The binder covers a patch of strands and loops on Stage V sporulation protein S, where exposed isoleucines lie among acidic and basic side chains. The binder is an antibody Fv, numbered sequentially along each chain.

Target: MEVLKVSARSRSTAVAGAIAGVIREGNVAEVQAIGAGAVNQAVKAVAIARTYLEEDGIDIVCIPSFVEIDIDGQERTAVKLTVRRAS

Starting design: VH: QVQLVQSGGEVKKPGASVKVSCKASGYSLAENGISWVRQAPGQGLEWMGWISGWLVETKYAQKVQGRVSMTIDTHTSTANMELRSLRSDDTAVYYCAKFDYEVLREKDYKGKAVWGQGTTVTVSS VL: DVVMTQSPLSLPVTLGQPASISCRSSQSLLQRLGHNALSWFQQRPGQSPRRLIYKASYRDSGVPDRFSGSGSGTDFTLKISRVEAEDVGVYYCMQTVQFPYTFGGGTKVEIK

Here is the predicted structure of the unmutated complex.
Amino acid sequence: MEVLKVSARSRSTAVAGAIAGVIREGNVAEVQAIGAGAVNQAVKAVAIARTYLEEDGIDIVCIPSFVEIDIDGQERTAVKLTVRRAS
Amino acid sequence: QVQLVQSGGEVKKPGASVKVSCKASGYSLAENGISWVRQAPGQGLEWMGWISGWLVETKYAQKVQGRVSMTIDTHTSTANMELRSLRSDDTAVYYCAKFDYEVLREKDYKGKAVWGQGTTVTVSS
Amino acid sequence: DVVMTQSPLSLPVTLGQPASISCRSSQSLLQRLGHNALSWFQQRPGQSPRRLIYKASYRDSGVPDRFSGSGSGTDFTLKISRVEAEDVGVYYCMQTVQFPYTFGGGTKVEIK
Repeated sequence: MEVLKVSARSRSTAVAGAIAGVIREGNVAEVQAIGAGAVNQAVKAVAIARTYLEEDGIDIVCIPSFVEIDIDGQERTAVKLTVRRAS
Repeated sequence: QVQLVQSGGEVKKPGASVKVSCKASGYSLAENGISWVRQAPGQGLEWMGWISGWLVETKYAQKVQGRVSMTIDTHTSTANMELRSLRSDDTAVYYCAKFDYEVLREKDYKGKAVWGQGTTVTVSS
Repeated sequence: DVVMTQSPLSLPVTLGQPASISCRSSQSLLQRLGHNALSWFQQRPGQSPRRLIYKASYRDSGVPDRFSGSGSGTDFTLKISRVEAEDVGVYYCMQTVQFPYTFGGGTKVEIK
């Protein structure tokens, strides 16, 4: 499992490339985002990664959830997007 | 290894500004945060503020609010703290520090806190 | 702001003997996951601080096991099971439950 941290300033195409790379290697991508802008970029990145992986014949699913993470000693709630192959 | 290396000490006059830089290696300022802490001569530690590249957030201690600016340059991997309108009671050693830890698994952690070497700022009339 | 109160301010110790430092917060540091947002730092003479303990009881990487942290809520303790000469310095607690982050006033540990 590979953790990918996404911010509101992340480029969705760059994040999508990273997601697709993780999936191509047979791994699971865990995308973490805090705040509305970051979540927007993360969801866009999954959608773009799906397009990249269709070219490889790979189908994916995305499962959103909440996760508590620590940032410099303070707990914050993040949206976690778990991205894996469909089968 | 994670390292934080700070710029050299400075002597300033009251009313001037100072900029302290903190170069990070071994971790990403775009995905993490950094705190600034100062210590006046013979005194304890005082937190000044924090900036997060990941959250795109900045927080300042009330005592320095309005006089301080904290920024991150991810291309040079450098955090900067600027303190303006300096007073003699701003004489201190200024540290950058990160207070995070790695989550290995549920309830299993690995601590990774790092402090810079400190930058002495002397404000004298 | 969360007020952090340390005691004692000065702690003369004998080599090889245990030492104990107290830290109290003006409000609970307990977080939703059941951890306390409390760290302990050591500052040796002339050096930068070094984190010893985070989440009240977890040792940072490279910290000897003679250092231990305990407590929950508002009352916390740092213990040194057998003091060594290199343990001389000032010890600080710090809360990270909310901004602004705040330190205790420090405890100076010295060999008597």

Every structure and binding effect here comes from computation, not laboratory measurement. Each mutant is made from, and compared with, the best design so far, called the incumbent.

## Heavy-chain G33R

Heavy-chain G33, in CDR-H1, only grazes target D72. Does G33R improve the modelled fit at the interface?

No, predicted binding worsens, and the mutant has no reliable pose. Arginine might seem a natural partner for aspartate, but there may be too little room where glycine sat.

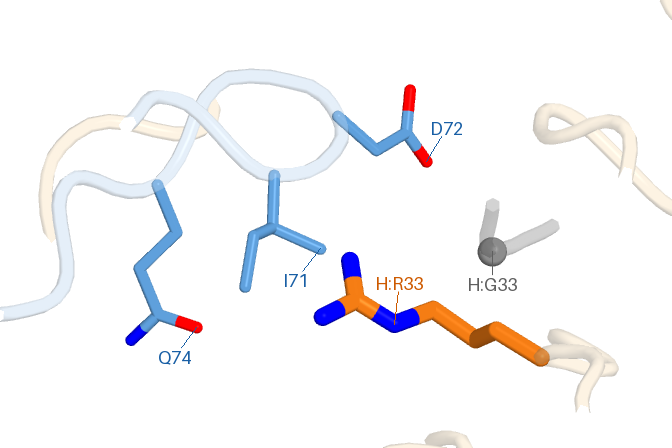
Heavy-chain G33R near target I71, D72 and Q74, with the old side chain gray, the new one orange and target residues blue. Throughout, dashed lines are the polar contacts of just the one model drawn; some don't hold up in repeat predictions, and the text doesn't count them.

## Heavy-chain L55R

Heavy-chain L55, in CDR-H2, rests against target I34 and I71. After L55R, is the binder predicted to attach better?

No, it is expected to attach far less well, and it cannot be placed with confidence. A charged group probably suits these two hydrophobic side chains poorly.

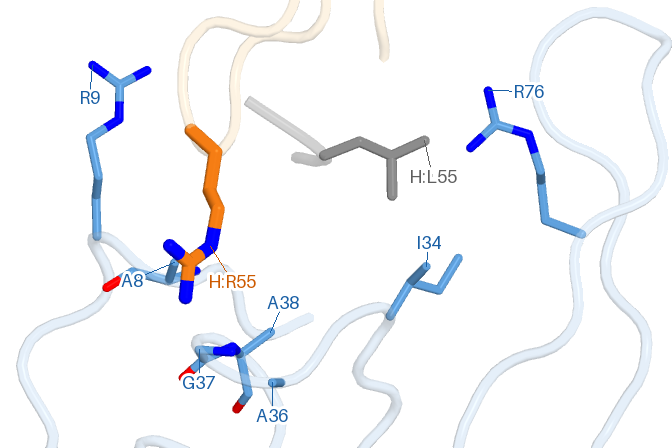
Heavy-chain L55R laid onto the earlier pose, near target R9, I34 and R76.

## Heavy-chain F99Q

Heavy-chain F99, in CDR-H3, lies against target D72 and hydrogen-bonds to it through its backbone. Is predicted binding worse after F99Q?

No, it is far better, and this mutant becomes the incumbent. Q99 still touches target D72, which gains hydrogen bonds with heavy-chain S35 and the heavy-chain D100 backbone, while its close approach to that residue's like charge disappears. Heavy-chain N32 bonds to target K5, and heavy-chain Y101 leaves target D70. Replacing the ring with a slimmer, polar side chain plausibly lets the target aspartate settle among better partners.

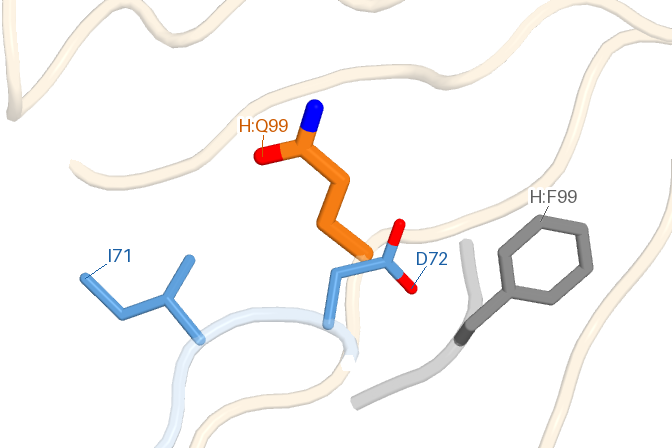
Heavy-chain F99Q beside target I71 and D72, with the old binder laid onto the new pose.

## Heavy-chain E31R+Y101S

Heavy-chain E31, in CDR-H1, touches target K5. Heavy-chain Y101, in CDR-H3, now lies against target K5 and I69 and hydrogen-bonds to Q32. Does E31R+Y101S bring stronger predicted binding?

No, computed binding weakens greatly. Neither new residue keeps a steady contact, and hydrogen bonds to target D72 and E68 vanish. Arginine may repel the lysine, and serine may leave a gap, but their effects cannot be separated.

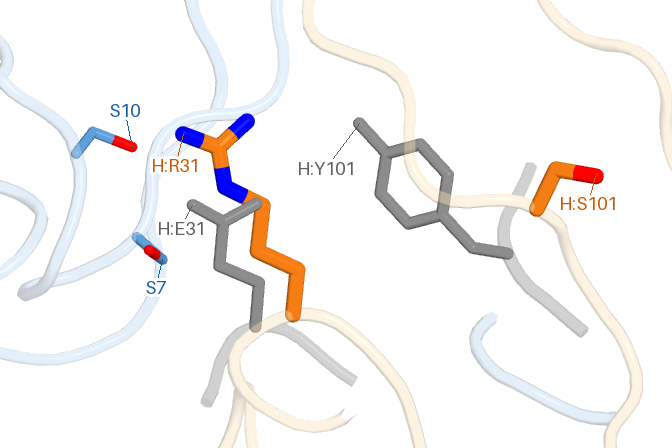
Heavy-chain E31R+Y101S with target S7 and S10, the old binder laid onto the new pose.

## Heavy-chain W54R

Heavy-chain W54, in CDR-H2, touches target K5, V6, S7, Q32, I34, I69 and I71, and hydrogen-bonds to the V6 backbone. Is W54R worth synthesizing for tighter binding?

No, it is predicted to bind far worse. Arginine keeps the V6 bond but otherwise lies against only S7 and I71. The pose shifts, adding heavy-chain A30 contacts with target R9 while parting heavy-chain E31 and N32 from target K5. A flexible, charged chain apparently cannot replace the broad indole surface.

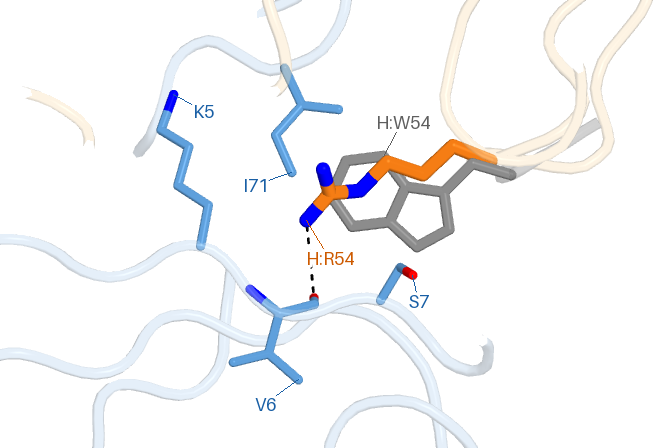
Heavy-chain W54R with target K5, V6, S7 and I71, the old binder laid onto the new pose.

## Heavy-chain Y101D

Heavy-chain Y101 spans target K5, I69 and Q32. Does Y101D improve modelled complementarity?

No, predicted binding worsens sharply, and no dependable pose emerges. Aspartate could in principle pair with the lysine, but it is probably too short and polar to cover the isoleucine.

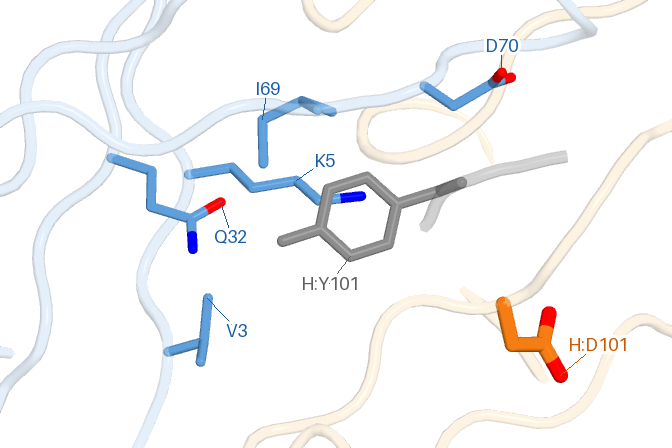
Heavy-chain Y101D laid onto the earlier pose, near target K5, Q32, I69 and D70.

## Heavy-chain W50Y

In the incumbent, heavy-chain W50 of CDR-H2 leans on target I71. Is the binder expected to attach better after W50Y?

No, predicted attachment is weaker. Tyrosine merely brushes target R76, and light-chain Y101 loses its bond to the target D72 backbone. New contacts elsewhere with target I71 and Q74 do not make up the difference, suggesting that the larger ring fills this space better.

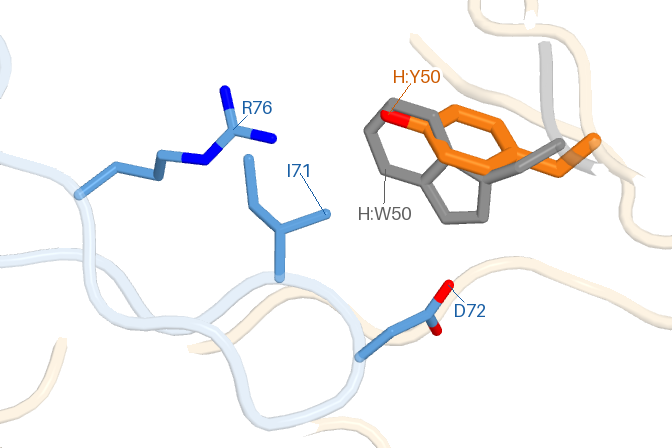
Heavy-chain W50Y near target I71, D72 and R76.

## Heavy-chain L55N

Heavy-chain L55 covers target I34 and I71. Does L55N make a worse predicted binder than the incumbent?

Yes, a far worse one, with no trustworthy pose. Asparagine is neutral and close to leucine in size, so this result and L55R together point to a need for hydrophobic contact.

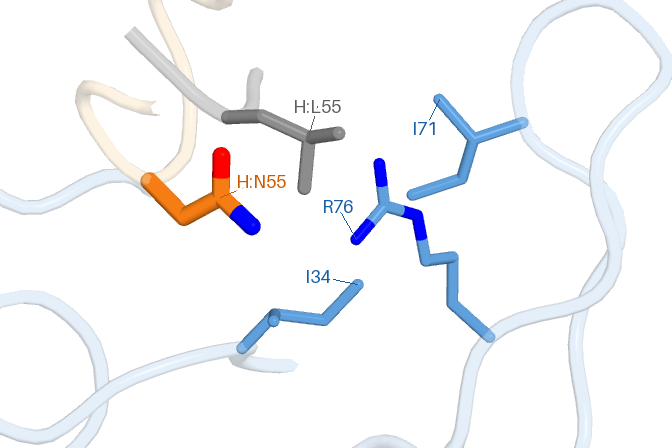
Heavy-chain L55N near target I34, I71 and R76.

## Heavy-chain Y101F

Heavy-chain Y101 combines packing against target K5 and I69 with a hydrogen bond to Q32. Does Y101F strengthen computed binding?

No, predicted binding weakens. Phenylalanine keeps the packing and reaches target I71, but the Q32 bond goes, as does the bond from heavy-chain S35 to target D72. The swap removes only a hydroxyl, which therefore seems to help anchor the loop.

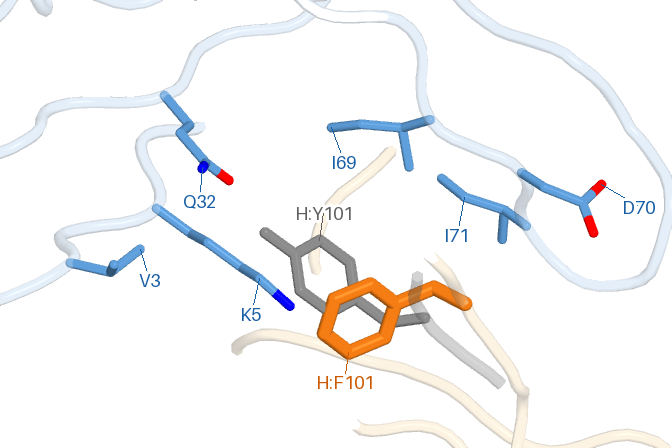
Heavy-chain Y101F among target K5, Q32, I69 and I71.

## Heavy-chain E31L+Q99W

Heavy-chain E31 touches target K5, and heavy-chain Q99 touches target D72. Is E31L+Q99W worth making if the goal is tighter binding?

No, it is expected to bind far worse. Both new residues keep their partners, and L31 adds a backbone bond to K5, but heavy-chain S35 and light-chain L33 lose their bonds to target D72 and E75, respectively. An unwelcome ring at position 99 would agree with F99Q, although losing the glutamate may also matter.

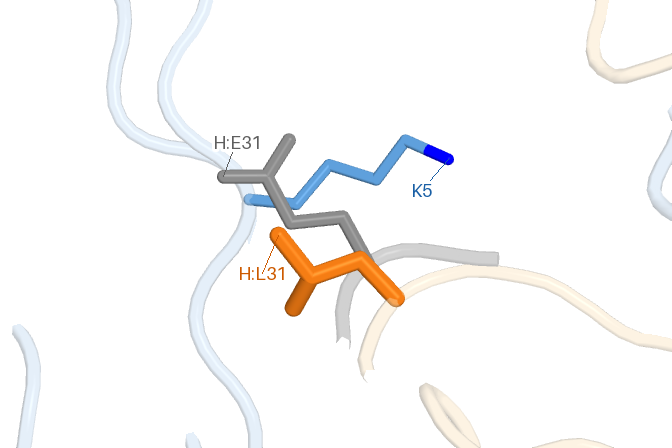
Heavy-chain E31L beside target K5.

## Light-chain T96K

Light-chain T96, in CDR-L3, sits against target G73 and makes a backbone hydrogen bond to target Q74. Does T96K improve the modelled fit?

Yes, predicted binding improves, and the swap joins F99Q in the incumbent. Lysine keeps the G73 contact and forms a salt bridge with target D72. That pairing probably outweighs a lost bond to target E75 and the renewed closeness of heavy-chain D100 to the like-charged D72.

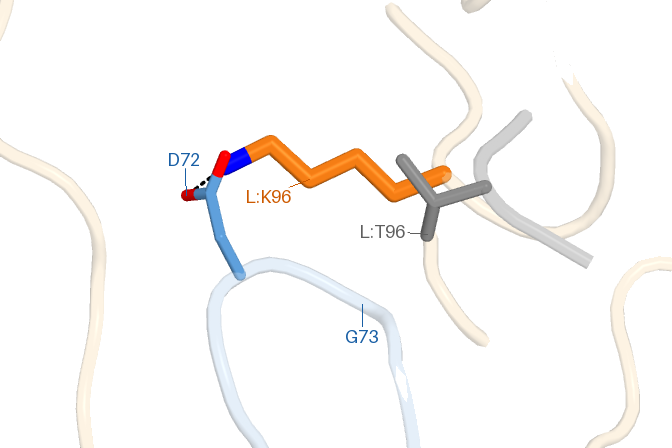
Light-chain T96K beside target D72 and G73.

## Heavy-chain E31Y+Y101F

Heavy-chain E31 and Y101 both touch target K5, and Y101 also meets target I69 and Q32. After E31Y+Y101F, is the binder predicted to attach better?

No, it is modelled as attaching less well. Both rings touch K5 and F101 retains I69, but the Q32 bond is absent and heavy-chain V103 leaves I69. The missing hydroxyl at position 101 could explain this, so the effect of E31Y remains unclear.

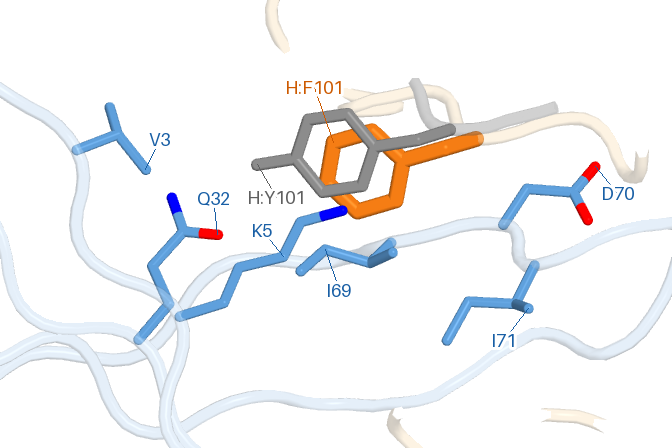
Heavy-chain Y101F with target K5, Q32 and I69.

## Heavy-chain Y101L

Heavy-chain Y101 still rests on target K5 and I69 and bonds to Q32. Is predicted binding worse after Y101L?

Yes, it is worse. Leucine touches K5 and I69 but cannot bond to Q32. Heavy-chain N32 also loses its bond to K5, and heavy-chain V103 its contact with I69. Hydrophobic packing alone appears insufficient here.

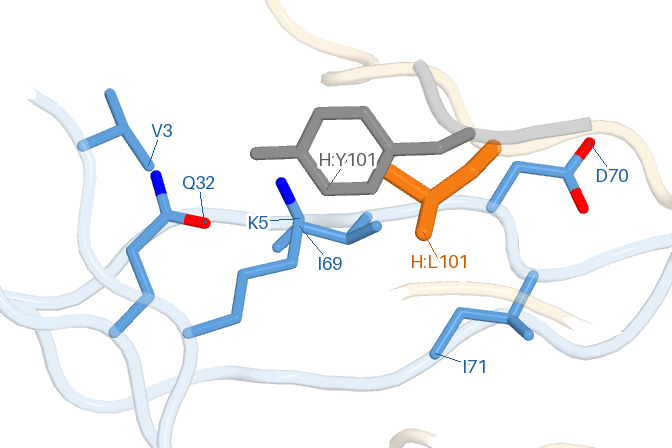
Heavy-chain Y101L with target K5, Q32 and I69.

## Heavy-chain E31L+Q99F

Heavy-chain E31 and Q99 meet target K5 and D72, respectively. Does E31L+Q99F bring stronger predicted binding than the incumbent's?

No, computed binding falls steeply, and the pose is uncertain. Undoing F99Q is a likely cause, though E31L is never tested alone and may contribute.

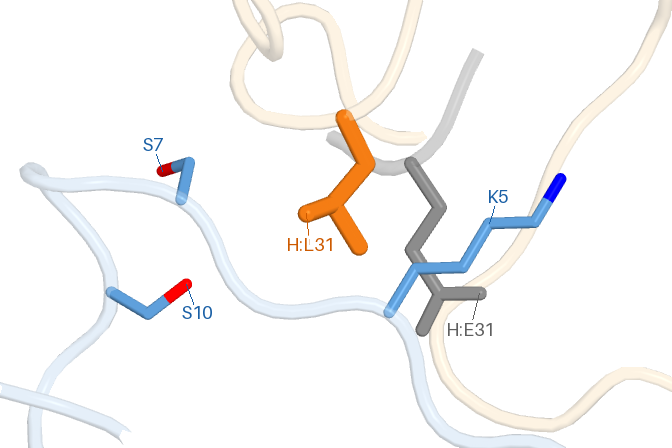
Heavy-chain E31L near target K5, S7 and S10.

## Heavy-chain S52N+L104G

Heavy-chain S52, in CDR-H2, has no stable target contact. Heavy-chain L104, in CDR-H3, touches target E68, I69, D70 and E75, and bonds backbone to backbone with E68. Is S52N+L104G worth synthesizing for tighter binding?

Yes, likely so: predicted binding improves, and this mutant becomes the incumbent. N52 just grazes target I71, while G104 sheds the packing but keeps the backbone bond. Heavy-chain E31 and light-chain L33 gain backbone bonds to target K5 and E75, respectively, although heavy-chain S35 loses its bond to target D72 and heavy-chain E102 nears the like charge of target D70. These mixed changes do not clearly explain the gain, and neither swap can be credited alone.

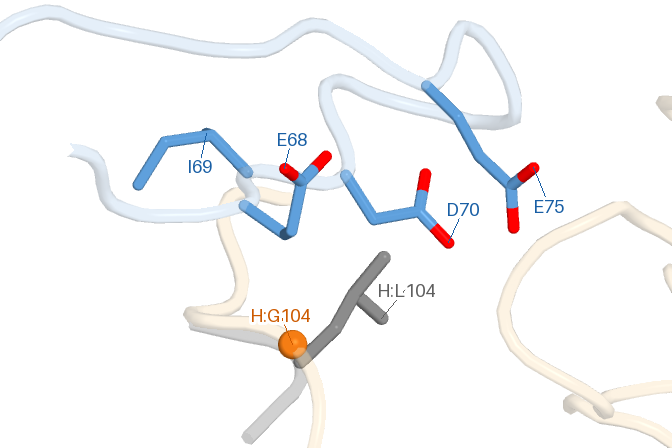
Heavy-chain L104G beside target E68, I69, D70 and E75.

## What this target wants

The best design carries heavy-chain S52N+F99Q+L104G and light-chain T96K. It is predicted to bind far better than the start, with a confidently modelled interface.

Final design: VH: QVQLVQSGGEVKKPGASVKVSCKASGYSLAENGISWVRQAPGQGLEWMGWINGWLVETKYAQKVQGRVSMTIDTHTSTANMELRSLRSDDTAVYYCAKQDYEVGREKDYKGKAVWGQGTTVTVSS VL: DVVMTQSPLSLPVTLGQPASISCRSSQSLLQRLGHNALSWFQQRPGQSPRRLIYKASYRDSGVPDRFSGSGSGTDFTLKISRVEAEDVGVYYCMQKVQFPYTFGGGTKVEIK

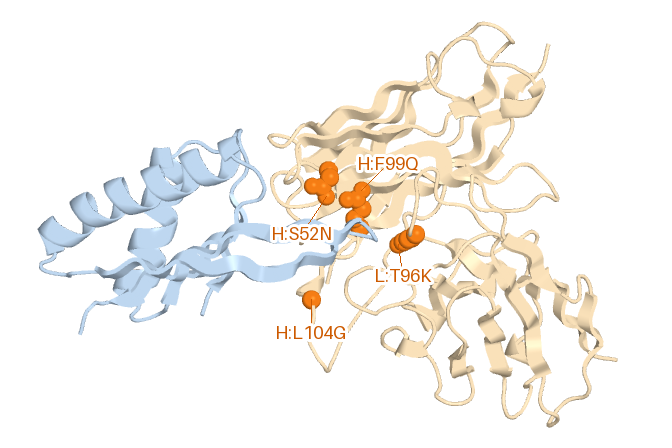
The final complex, with the target pale blue, the binder pale orange and side chains that differ from the start as orange spheres.

Over the target's isoleucines, the predictions favor tryptophan at heavy-chain 54 and hydrophobic leucine at 55. They favor tyrosine at heavy-chain 101, whose ring covers target K5 and I69 while its hydroxyl bonds to Q32, and tryptophan over tyrosine at heavy-chain 50.

Around target D72, they favor glutamine at heavy-chain 99 and a positive lysine at light-chain 96. In the final model, the CDR-H3 backbone pairs with target E68, D70 and D72, and glycine suffices at heavy-chain 104, at least alongside S52N. Further salt bridges join light-chain R32 to target E68, light-chain K55 to target D70, and heavy-chain E57 to target R76, though no swap tests them.

The predictions argue against charged or small polar replacements over the hydrophobic patch, dropping the hydroxyl of heavy-chain Y101, an aromatic ring at heavy-chain 99, and arginine at heavy-chain 33.